Designing an antibody Fv against an Oligoflexus response regulator

The target, a response regulator from Oligoflexus or possibly one domain of it: MLNHPHKVVIVDDEEEVLEVIAEVVKRLFGDRVDVVAFSSSEETWEYVQHNEVRLVLSDLHLPRIHGLDLVRQIIGLNRGIQVVAITGDRSCSAAFECFMNGVHGYITKPATMQKIQDTVGQCLSHLDYWKRIIESMQEI

The starting Fv, heavy chain (HC) and light chain (LC) variable domains: VH: EVQLLESGGGLVQPGGSLRLSCAASGFTLSGKSLSWVRQAPGKGLEWVSAILGSGAFIYYADSVKGRFTISRDNSKNTLYLQMNSLRAEDTAVYYCAKIKLGSFSFDFWGQGTLVTVSS VL: DIQMTQSPSSLSASVGDRVTITCRASQSISSYLNWYQQKPGKAPKLLIYAASSLQSGVPSRFSGSGSGTDFTLTISSLQPEDFATYYCQQALLPPFTFGQGTKVEIK

The predicted pose of the binder on its target:
């Protein structure tokens, strides 16, 4: 089932950046989310494989992983995981590559609270919609 | 010891430009969250701008949006505020401050630098 | 934007007095409120963060309380060095607006 609060995984190798993004997400979404933050792609991959995760906020430039490799691995699990990129890469080509690989949102740094609220909020609303649909079929 | 030291204040005409600097010592600015706060003579504190998490988020007060730019130079361990299209109401002492994560409190402040916008 | 209203705007007190300053937010900010002290000609100094947590090096006569929209800074026994202006600041999300300040003067 789709659990609530929604588990949101955040990955960024810069520790203080990671902490700020996690705090912003917690404050914007409150009780809708349970934020889990990792500074490494390896810890993120291990966690996502073994836990119910439906939303990942990922930096694109992580040590030891080229480009979108972590993102492709996560999407490749076929578990309905939405991925939002939060990145300093402002190139049109990086954004198109994310789009073609099924990334669900692309937020450039510096981010705004409105962009986080709109993009991540849409992802959470998508999960809430399907939660209602599935639960309504079970309550009868 | 953690210190922040502002410089670059002075007298400037309306419509002019000025660049403030805030040099850090005792810690590395890279990755840190920082703010500019101003205080007009005899008035209260007014938040101006913040750069959060190595530039993951950058914010401006509506009163300065489009005219002021916050930035940093990690090689010089220095925060900047570029002020363009200055107005009389921008006259103030400008402080830089370090933001403590978790509380978004301003736990270290510089001495301030005076900017006077007058014809 | 979240408006912060302090009360009173100024007060006169004697050394040893208990002083109470209030701050009201225009909407709930949970416990994301900070208090600052500023003496004339000096930069502000953080006193209280997260509504009630005492900053390192701040005397224990300072305390903060409240959550949601209503917050209080208390000085239990006013000392000569406490005559200053006090500001609250909302810290939920930017813009990090300040209250207008409360000046504490010697009686």
């Amino acid at each position: 089932m789709l659990n609530h609060p929604h588990k949101v995984v955040i990955v960024d190798d810069e520790e203080e950046v990671l902490e700020v993004i996690a705090e912003v997400v917690k404050r914007l979404f409150g009780d809708r989310v349970d934020v889990v933050a990792f500074s490494s792609s390896e810890e993120t991959w291990e966690y996502v494989q073994h836990n119910e995760v439906r939303l990942v906020l990922s930096d694109l430039h992580l040590p030891r992983i080229h480009g979108l490799d972590l993102v492709r691995q996560i999407i490749g699990l076929n578990r309905g995981i939405q991925v939002v990129a939060i990145t300093g890469d402002r190139s049109c080509s990086a954004a198109f590559e994310c789009f073609m690989n099924g990334v669900h949102g692309y937020i450039t740094k510096p981010a705004t609270m409105q962009k986080i609220q709109d993009t991540v909020g849409q992802c959470l609303s998508h999960l809430d919609y399907w939660k209602r649909i599935i639960e309504s079929m079970q309550e009868i | 010891e953690v210190q922040l030291l502002e410089s670059g204040g002075g007298l400037v005409q309306p419509g002019g430009s000025l660049r403030l600097s805030c040099a850090a010592s005792g810690f590395t600015l890279s990755g840190k969250s920082l703010s500019w706060v101003r205080q007009a003579p005899g008035k209260g504190l007014e938040w101006v701008s913040a750069i959060l998490g190595s530039g993951a988020f950058i914010y401006y007060a509506d009163s300065v949006k489009g005219r002021f730019t916050i930035s940093r130079d990690n090689s010089k361990n220095t925060l900047y505020l570029q002020m363009n299209s200055l107005r009389a109401e921008d006259t103030a002492v400008y402080y830089c401050a370090k933001i403590k994560l978790g509380s978004f409190s301003f736990d270290f402040w510089g001495q301030g630098t005076l900017v006077t916008v007058s014809s | 934007d979240i408006q912060m209203t302090q009360s009173p705007s100024s007060l006169s007190a004697s050394v040893g007095d208990r002083v109470t300053i209030t701050c009201r937010a225009s909407q709930s900010i949970s416990s994301y409120l900070n208090w600052y002290q500023q003496k004339p000609g000096k930069a502000p100094k953080l006193l209280i963060y997260a509504a009630s947590s005492l900053q390192s090096g701040v005397p224990s006569r300072f305390s903060g309380s409240g959550s949601g929209t209503d917050f209080t800074l208390t000085i239990s026994s006013l000392q000569p060095e406490d005559f200053a202006t006090y500001y609250c600041q909302q810290a939920l999300l930017p813009p990090f607006t300040f209250g207008q300040g409360t000046k504490v003067e010697i009686k």

Residues are numbered sequentially along each chain, and those without an HC or LC label belong to the target. The site centres on a helix that presents hydrophobic Val17, Val20, Ile21 and Val24 among charged Glu16, Glu19, Glu23 and Arg27. Beside it lies the stretch from Lys109 to Thr112, leading into a helix bearing Met113 and Ile116.

All structures and binding effects here are model predictions, not experimental findings. Each design is made from, and compared with, the best so far, called the template.

1. In this binder, HC K32F is predicted to leave binding about the same. HC Lys32, in CDR-H1, lies against Glu16 and forms a salt bridge with it, whereas phenylalanine makes no lasting contact with the target. The bridge appears dispensable, perhaps because water competes well for exposed charges. The template is unchanged.

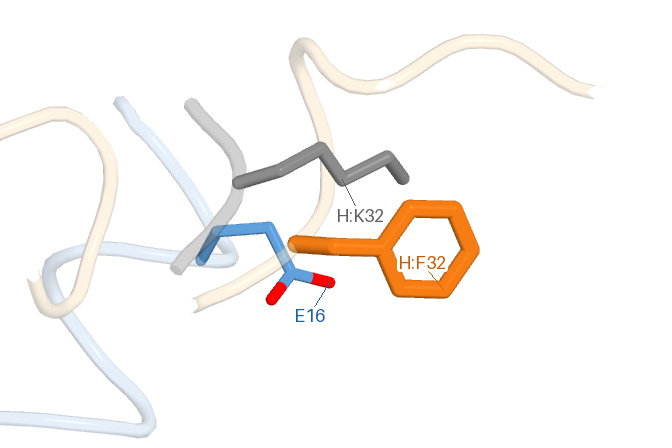
HC K32F beside Glu16, with the old side chain in gray, the new one in orange and the target in blue. Here and below, any dashes link polar atoms that lie close in one sampled model; only those that persist from model to model count as bonds in the text.

2. Against the target, HC F57V makes for a worse predicted binder. HC Phe57, in CDR-H2, spans a hydrophobic patch formed by Val20, Ile21, Val24, Ala111 and Ile116. Valine reaches only Val20. HC Ala56 gains contact with Val17 and HC Ile58 a backbone hydrogen bond to Ala111, but the Glu16 salt bridge, the LC Leu92 bond to Arg27 and the LC Leu93 contact with Met113 all go. Valine is probably too small to fill the patch, and phenylalanine stays.

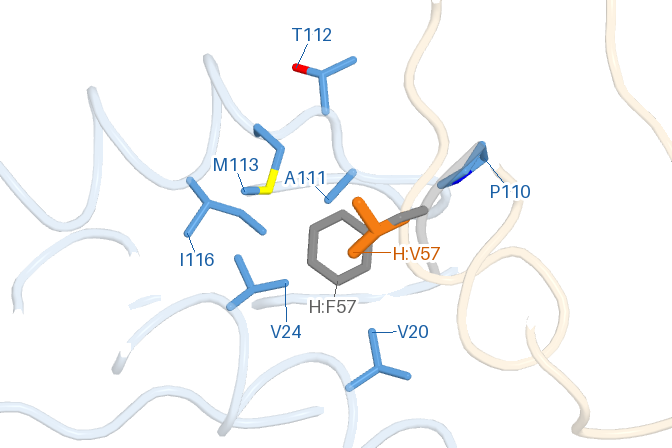
HC F57V among target residues including Val20, Val24, Ala111 and Ile116.

3. HC G53E with HC A56I on the target: probable impairment, and a large one. In the template's CDR-H2, HC Gly53 just grazes Glu16, Val17 and Val20, while HC Ala56 forms a backbone-to-backbone hydrogen bond with Ala111. The mutant cannot be placed reliably on the target, so its contacts are unknown. Glutamate might crowd the helix or repel Glu16, and isoleucine might be too bulky, but the effects cannot be separated. Neither mutation is kept.

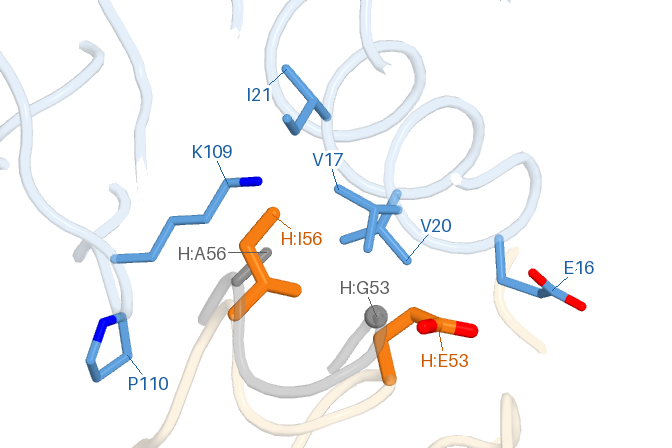
HC G53E and HC A56I near Glu16, Val17, Val20, Lys109 and Pro110.

4. In this binder, HC F104W boosts predicted binding. HC Phe104, in CDR-H3, rests against Arg27 alone. Tryptophan keeps that contact and extends to Glu23, Val24 and Met113. LC Leu92 also settles against Arg27, although HC Leu101 loses touch with Val20. The larger indole plausibly fills space between the two helices while offering a broad aromatic face to the arginine. This design becomes the template.

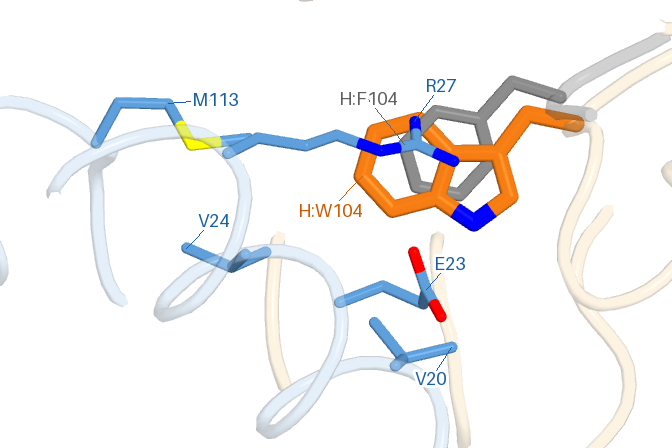
HC F104W with Val20, Glu23, Val24, Arg27 and Met113.

5. Against the target, HC L52F with LC P94V makes for a better predicted binder. In CDR-H2, phenylalanine contacts Val20 just as leucine does. In CDR-L3, LC Pro94 lies against Met113, which valine only brushes. Elsewhere, HC Ala56 meets Val17, HC Leu101 regains Val20, and the HC Gly102 backbone forms a hydrogen bond to Glu23. HC Lys32 loses its contact and salt bridge with Glu16, consistent with design 1. The gain may come from a closer overall fit along the helix, but neither mutation can be credited alone. Both enter the template.

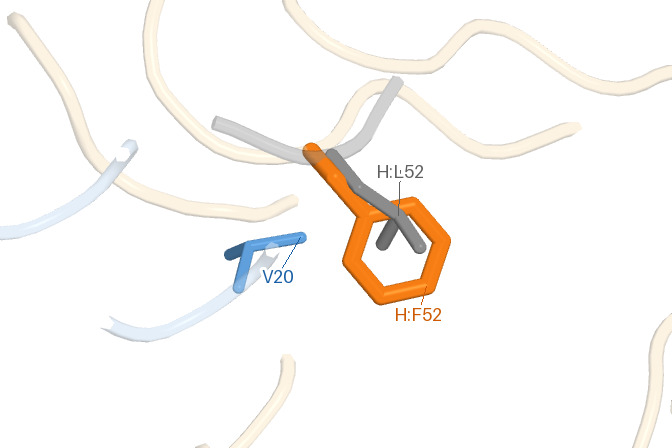
HC L52F next to Val20.

6. HC F57I on the target: probable severe impairment. In the current template, HC Phe57 covers its hydrophobic patch and also touches Thr112. Isoleucine retains only Val20 and Ala111. HC Ala56 picks up Lys109, but HC Tyr59 loses its hydrogen bond to the Met113 backbone. Together with design 2, this suggests that hydrophobicity alone is insufficient: neither branched side chain has the reach of the flat ring. Phenylalanine is retained.

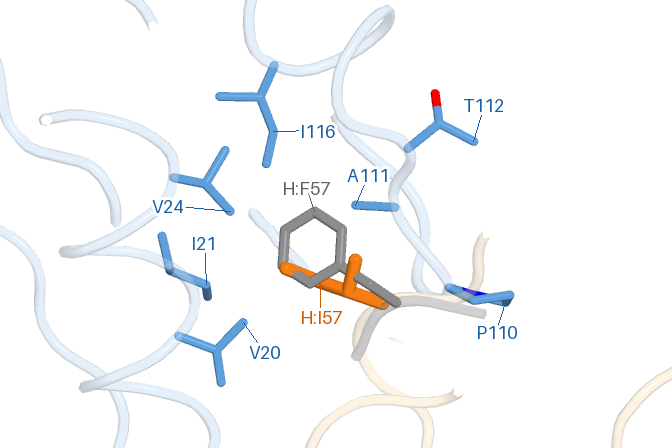
HC F57I with target residues including Val20, Ile21, Val24, Ala111 and Ile116.

7. In this binder, HC G55D does not appreciably alter predicted binding. HC Gly55, in CDR-H2, sits at the fringe of Lys109 and Pro110, and aspartate is just as peripheral. Although a positive charge is nearby, no salt bridge forms. The template keeps glycine.

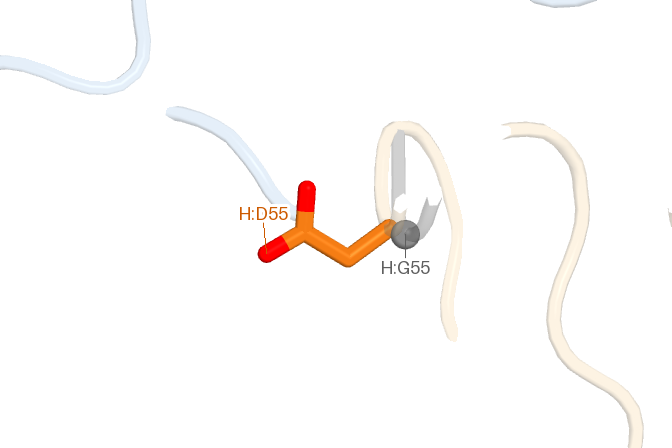
HC G55D, with no target residue close enough to be drawn.

8. Against the target, HC G55M makes for an essentially unchanged binder in the model. Methionine, like glycine, only skims Lys109 and Pro110. Since an acid and a long hydrophobic side chain are both tolerated without benefit, this position probably faces mostly solvent. Glycine again stays.

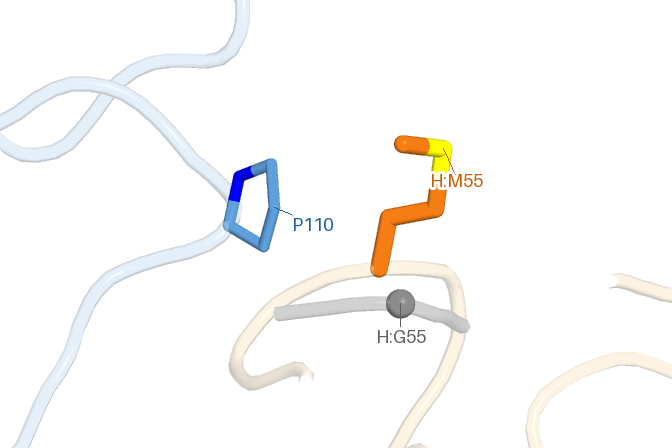
HC G55M near Pro110.

9. HC G31A with HC G53L on the target: probable impairment, by a wide margin. In CDR-H1, alanine gives up the faint contact of HC Gly31 with Glu16. Leucine at HC position 53 presses against Glu16, Val17 and Val20, which glycine only approaches. Meanwhile the hydrogen bonds from HC Ser54 to Glu14 and from HC Tyr59 to Met113 disappear, as does the HC Leu101 contact with Glu16. Leucine may wedge the loop out of position, so new contacts need not mean a better fit. Both designs that replace HC Gly53 fare badly, though each carries a second mutation. The template stands.

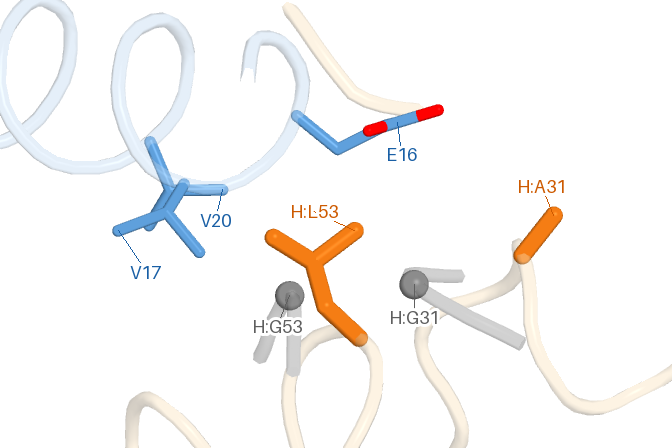
HC G31A and HC G53L with Glu16, Val17 and Val20.

10. In this binder, HC W104F sharply reduces predicted binding. In the current template, HC Trp104 contacts Glu23, Val24, Arg27 and Met113 and also forms a hydrogen bond to Glu23. Phenylalanine, smaller and without the indole NH, keeps only the contacts with Glu23 and Arg27. The backbone bonds from HC Gly102 to Glu23 and LC Leu92 to Arg27 are lost too, along with the LC Leu93 contact with Met113. This reversal supports design 4 and suggests that tryptophan helps seat the neighbouring loops. It stays in the template.

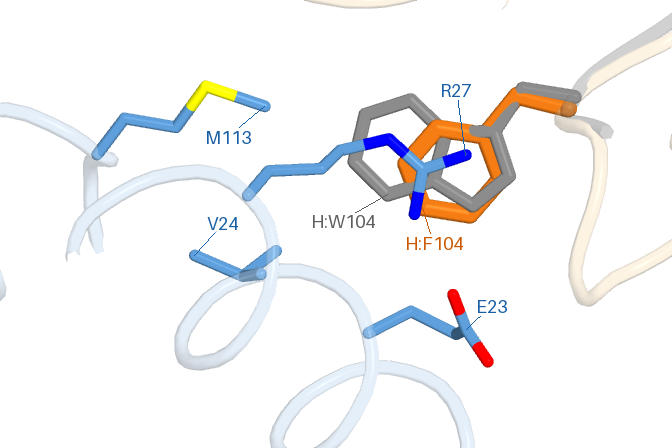
HC W104F with Glu23, Val24, Arg27 and Met113.

11. Against the target, HC Y59S makes for a binder of about the same predicted strength. HC Tyr59, in CDR-H2, lies along Thr112 and Met113 and forms a hydrogen bond to the Met113 backbone. Serine maintains none of this, and the contacts do not explain why the cost is so small. The result does imply that losing this bond is unlikely, by itself, to account for designs 6 and 9. The template keeps tyrosine.

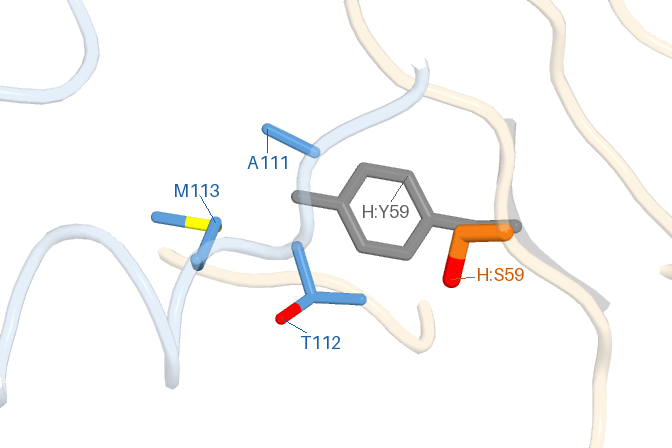
HC Y59S beside Ala111, Thr112 and Met113.

12. HC S33V with LC Y32W on the target: probable major impairment. HC Ser33, in CDR-H1, lightly touches Glu16 and Val20, while LC Tyr32, in CDR-L1, rests against Arg27. The model finds no dependable binding arrangement for the mutant. Both mutations add bulk, so crowding is possible, but neither can be singled out. Both are dropped.

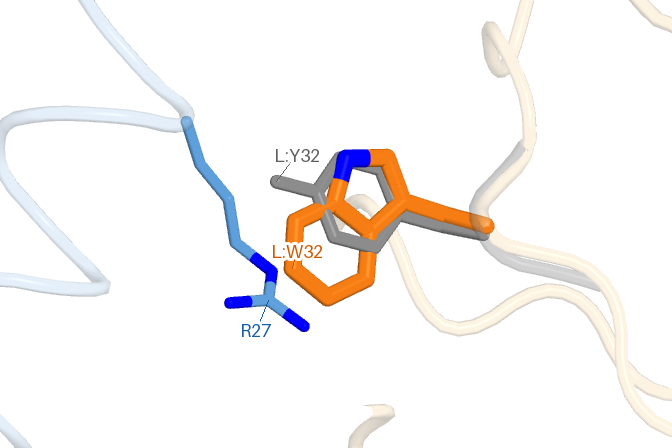
LC Y32W near Arg27, with the variant laid onto the template's pose.

13. In this binder, LC Y32S reduces predicted binding. Serine scarcely reaches Arg27, and LC Leu92 also loses its packing against that residue. Aromatic rings pair well with arginine through stacking and cation–π attraction, so LC Tyr32 probably both binds the side chain and holds it near CDR-L3. Tyrosine is retained.

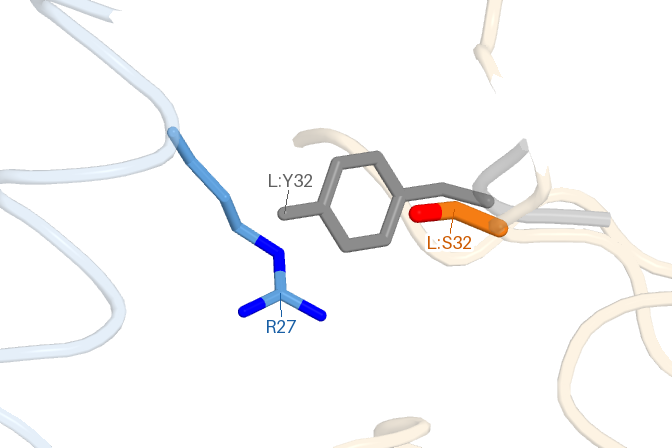
LC Y32S beside Arg27.

14. Against the target, LC Y32D with LC L93I makes for a worse predicted binder. Aspartate trades the tyrosine's packing for a salt bridge with Arg27. In CDR-L3, isoleucine contacts Met113 as leucine does. Read alongside design 13, this suggests that a charge pair does not replace the ring, although isoleucine may share the blame. The template is unchanged.

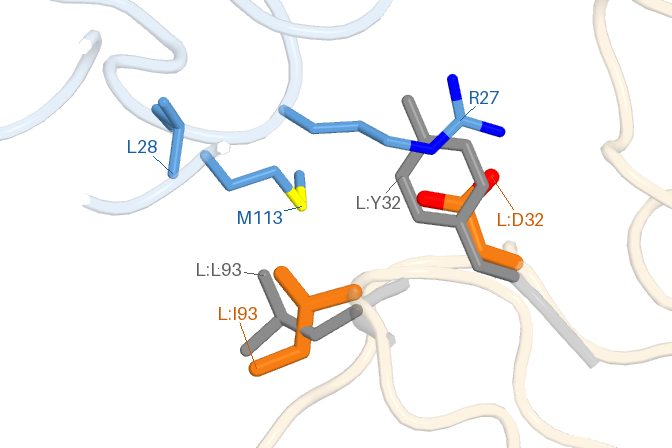
LC Y32D and LC L93I with Arg27, Leu28 and Met113.

The best overall is design 5, which carries HC L52F, HC F104W and LC P94V. It is predicted to bind far better than the starting Fv, and its interface is modelled with confidence.

Its sequence: VH: EVQLLESGGGLVQPGGSLRLSCAASGFTLSGKSLSWVRQAPGKGLEWVSAIFGSGAFIYYADSVKGRFTISRDNSKNTLYLQMNSLRAEDTAVYYCAKIKLGSWSFDFWGQGTLVTVSS VL: DIQMTQSPSSLSASVGDRVTITCRASQSISSYLNWYQQKPGKAPKLLIYAASSLQSGVPSRFSGSGSGTDFTLTISSLQPEDFATYYCQQALLVPFTFGQGTKVEIK

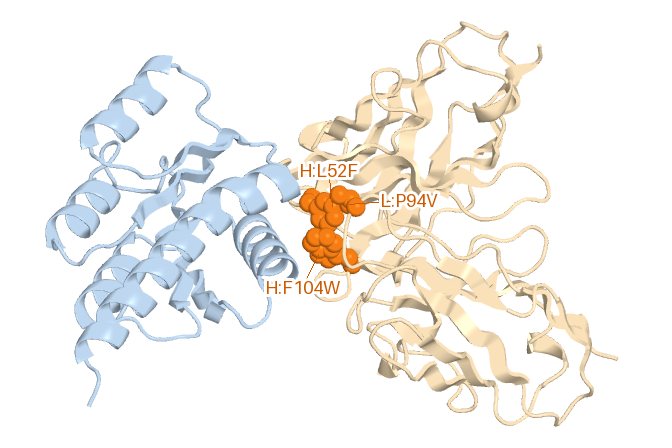
The whole final complex, with the target in pale blue, the binder in pale orange and the side chains that differ from the start as orange spheres.

The predictions favor aromatic side chains at the main anchors. HC Phe57 fills the patch around Val20, Ile21, Val24, Ala111 and Ile116. HC Trp104 reaches from Arg27 to Val24 and Met113 and offers Glu23 a hydrogen bond. LC Tyr32 lies against Arg27, which is also held by the backbones of HC Gly102, LC Ala91 and LC Leu92. HC Phe52 and LC Val94 are favored as a pair.

HC positions 32, 55 and 59 tolerate the mutations tried without gaining from them. The predictions argue against shrinking the aromatic anchors and against relying on salt bridges to Glu16 or Arg27. More tentatively, since the evidence comes from paired mutations, they favor keeping glycine at HC position 53 and avoiding the combined enlargement of HC Ser33 and LC Tyr32.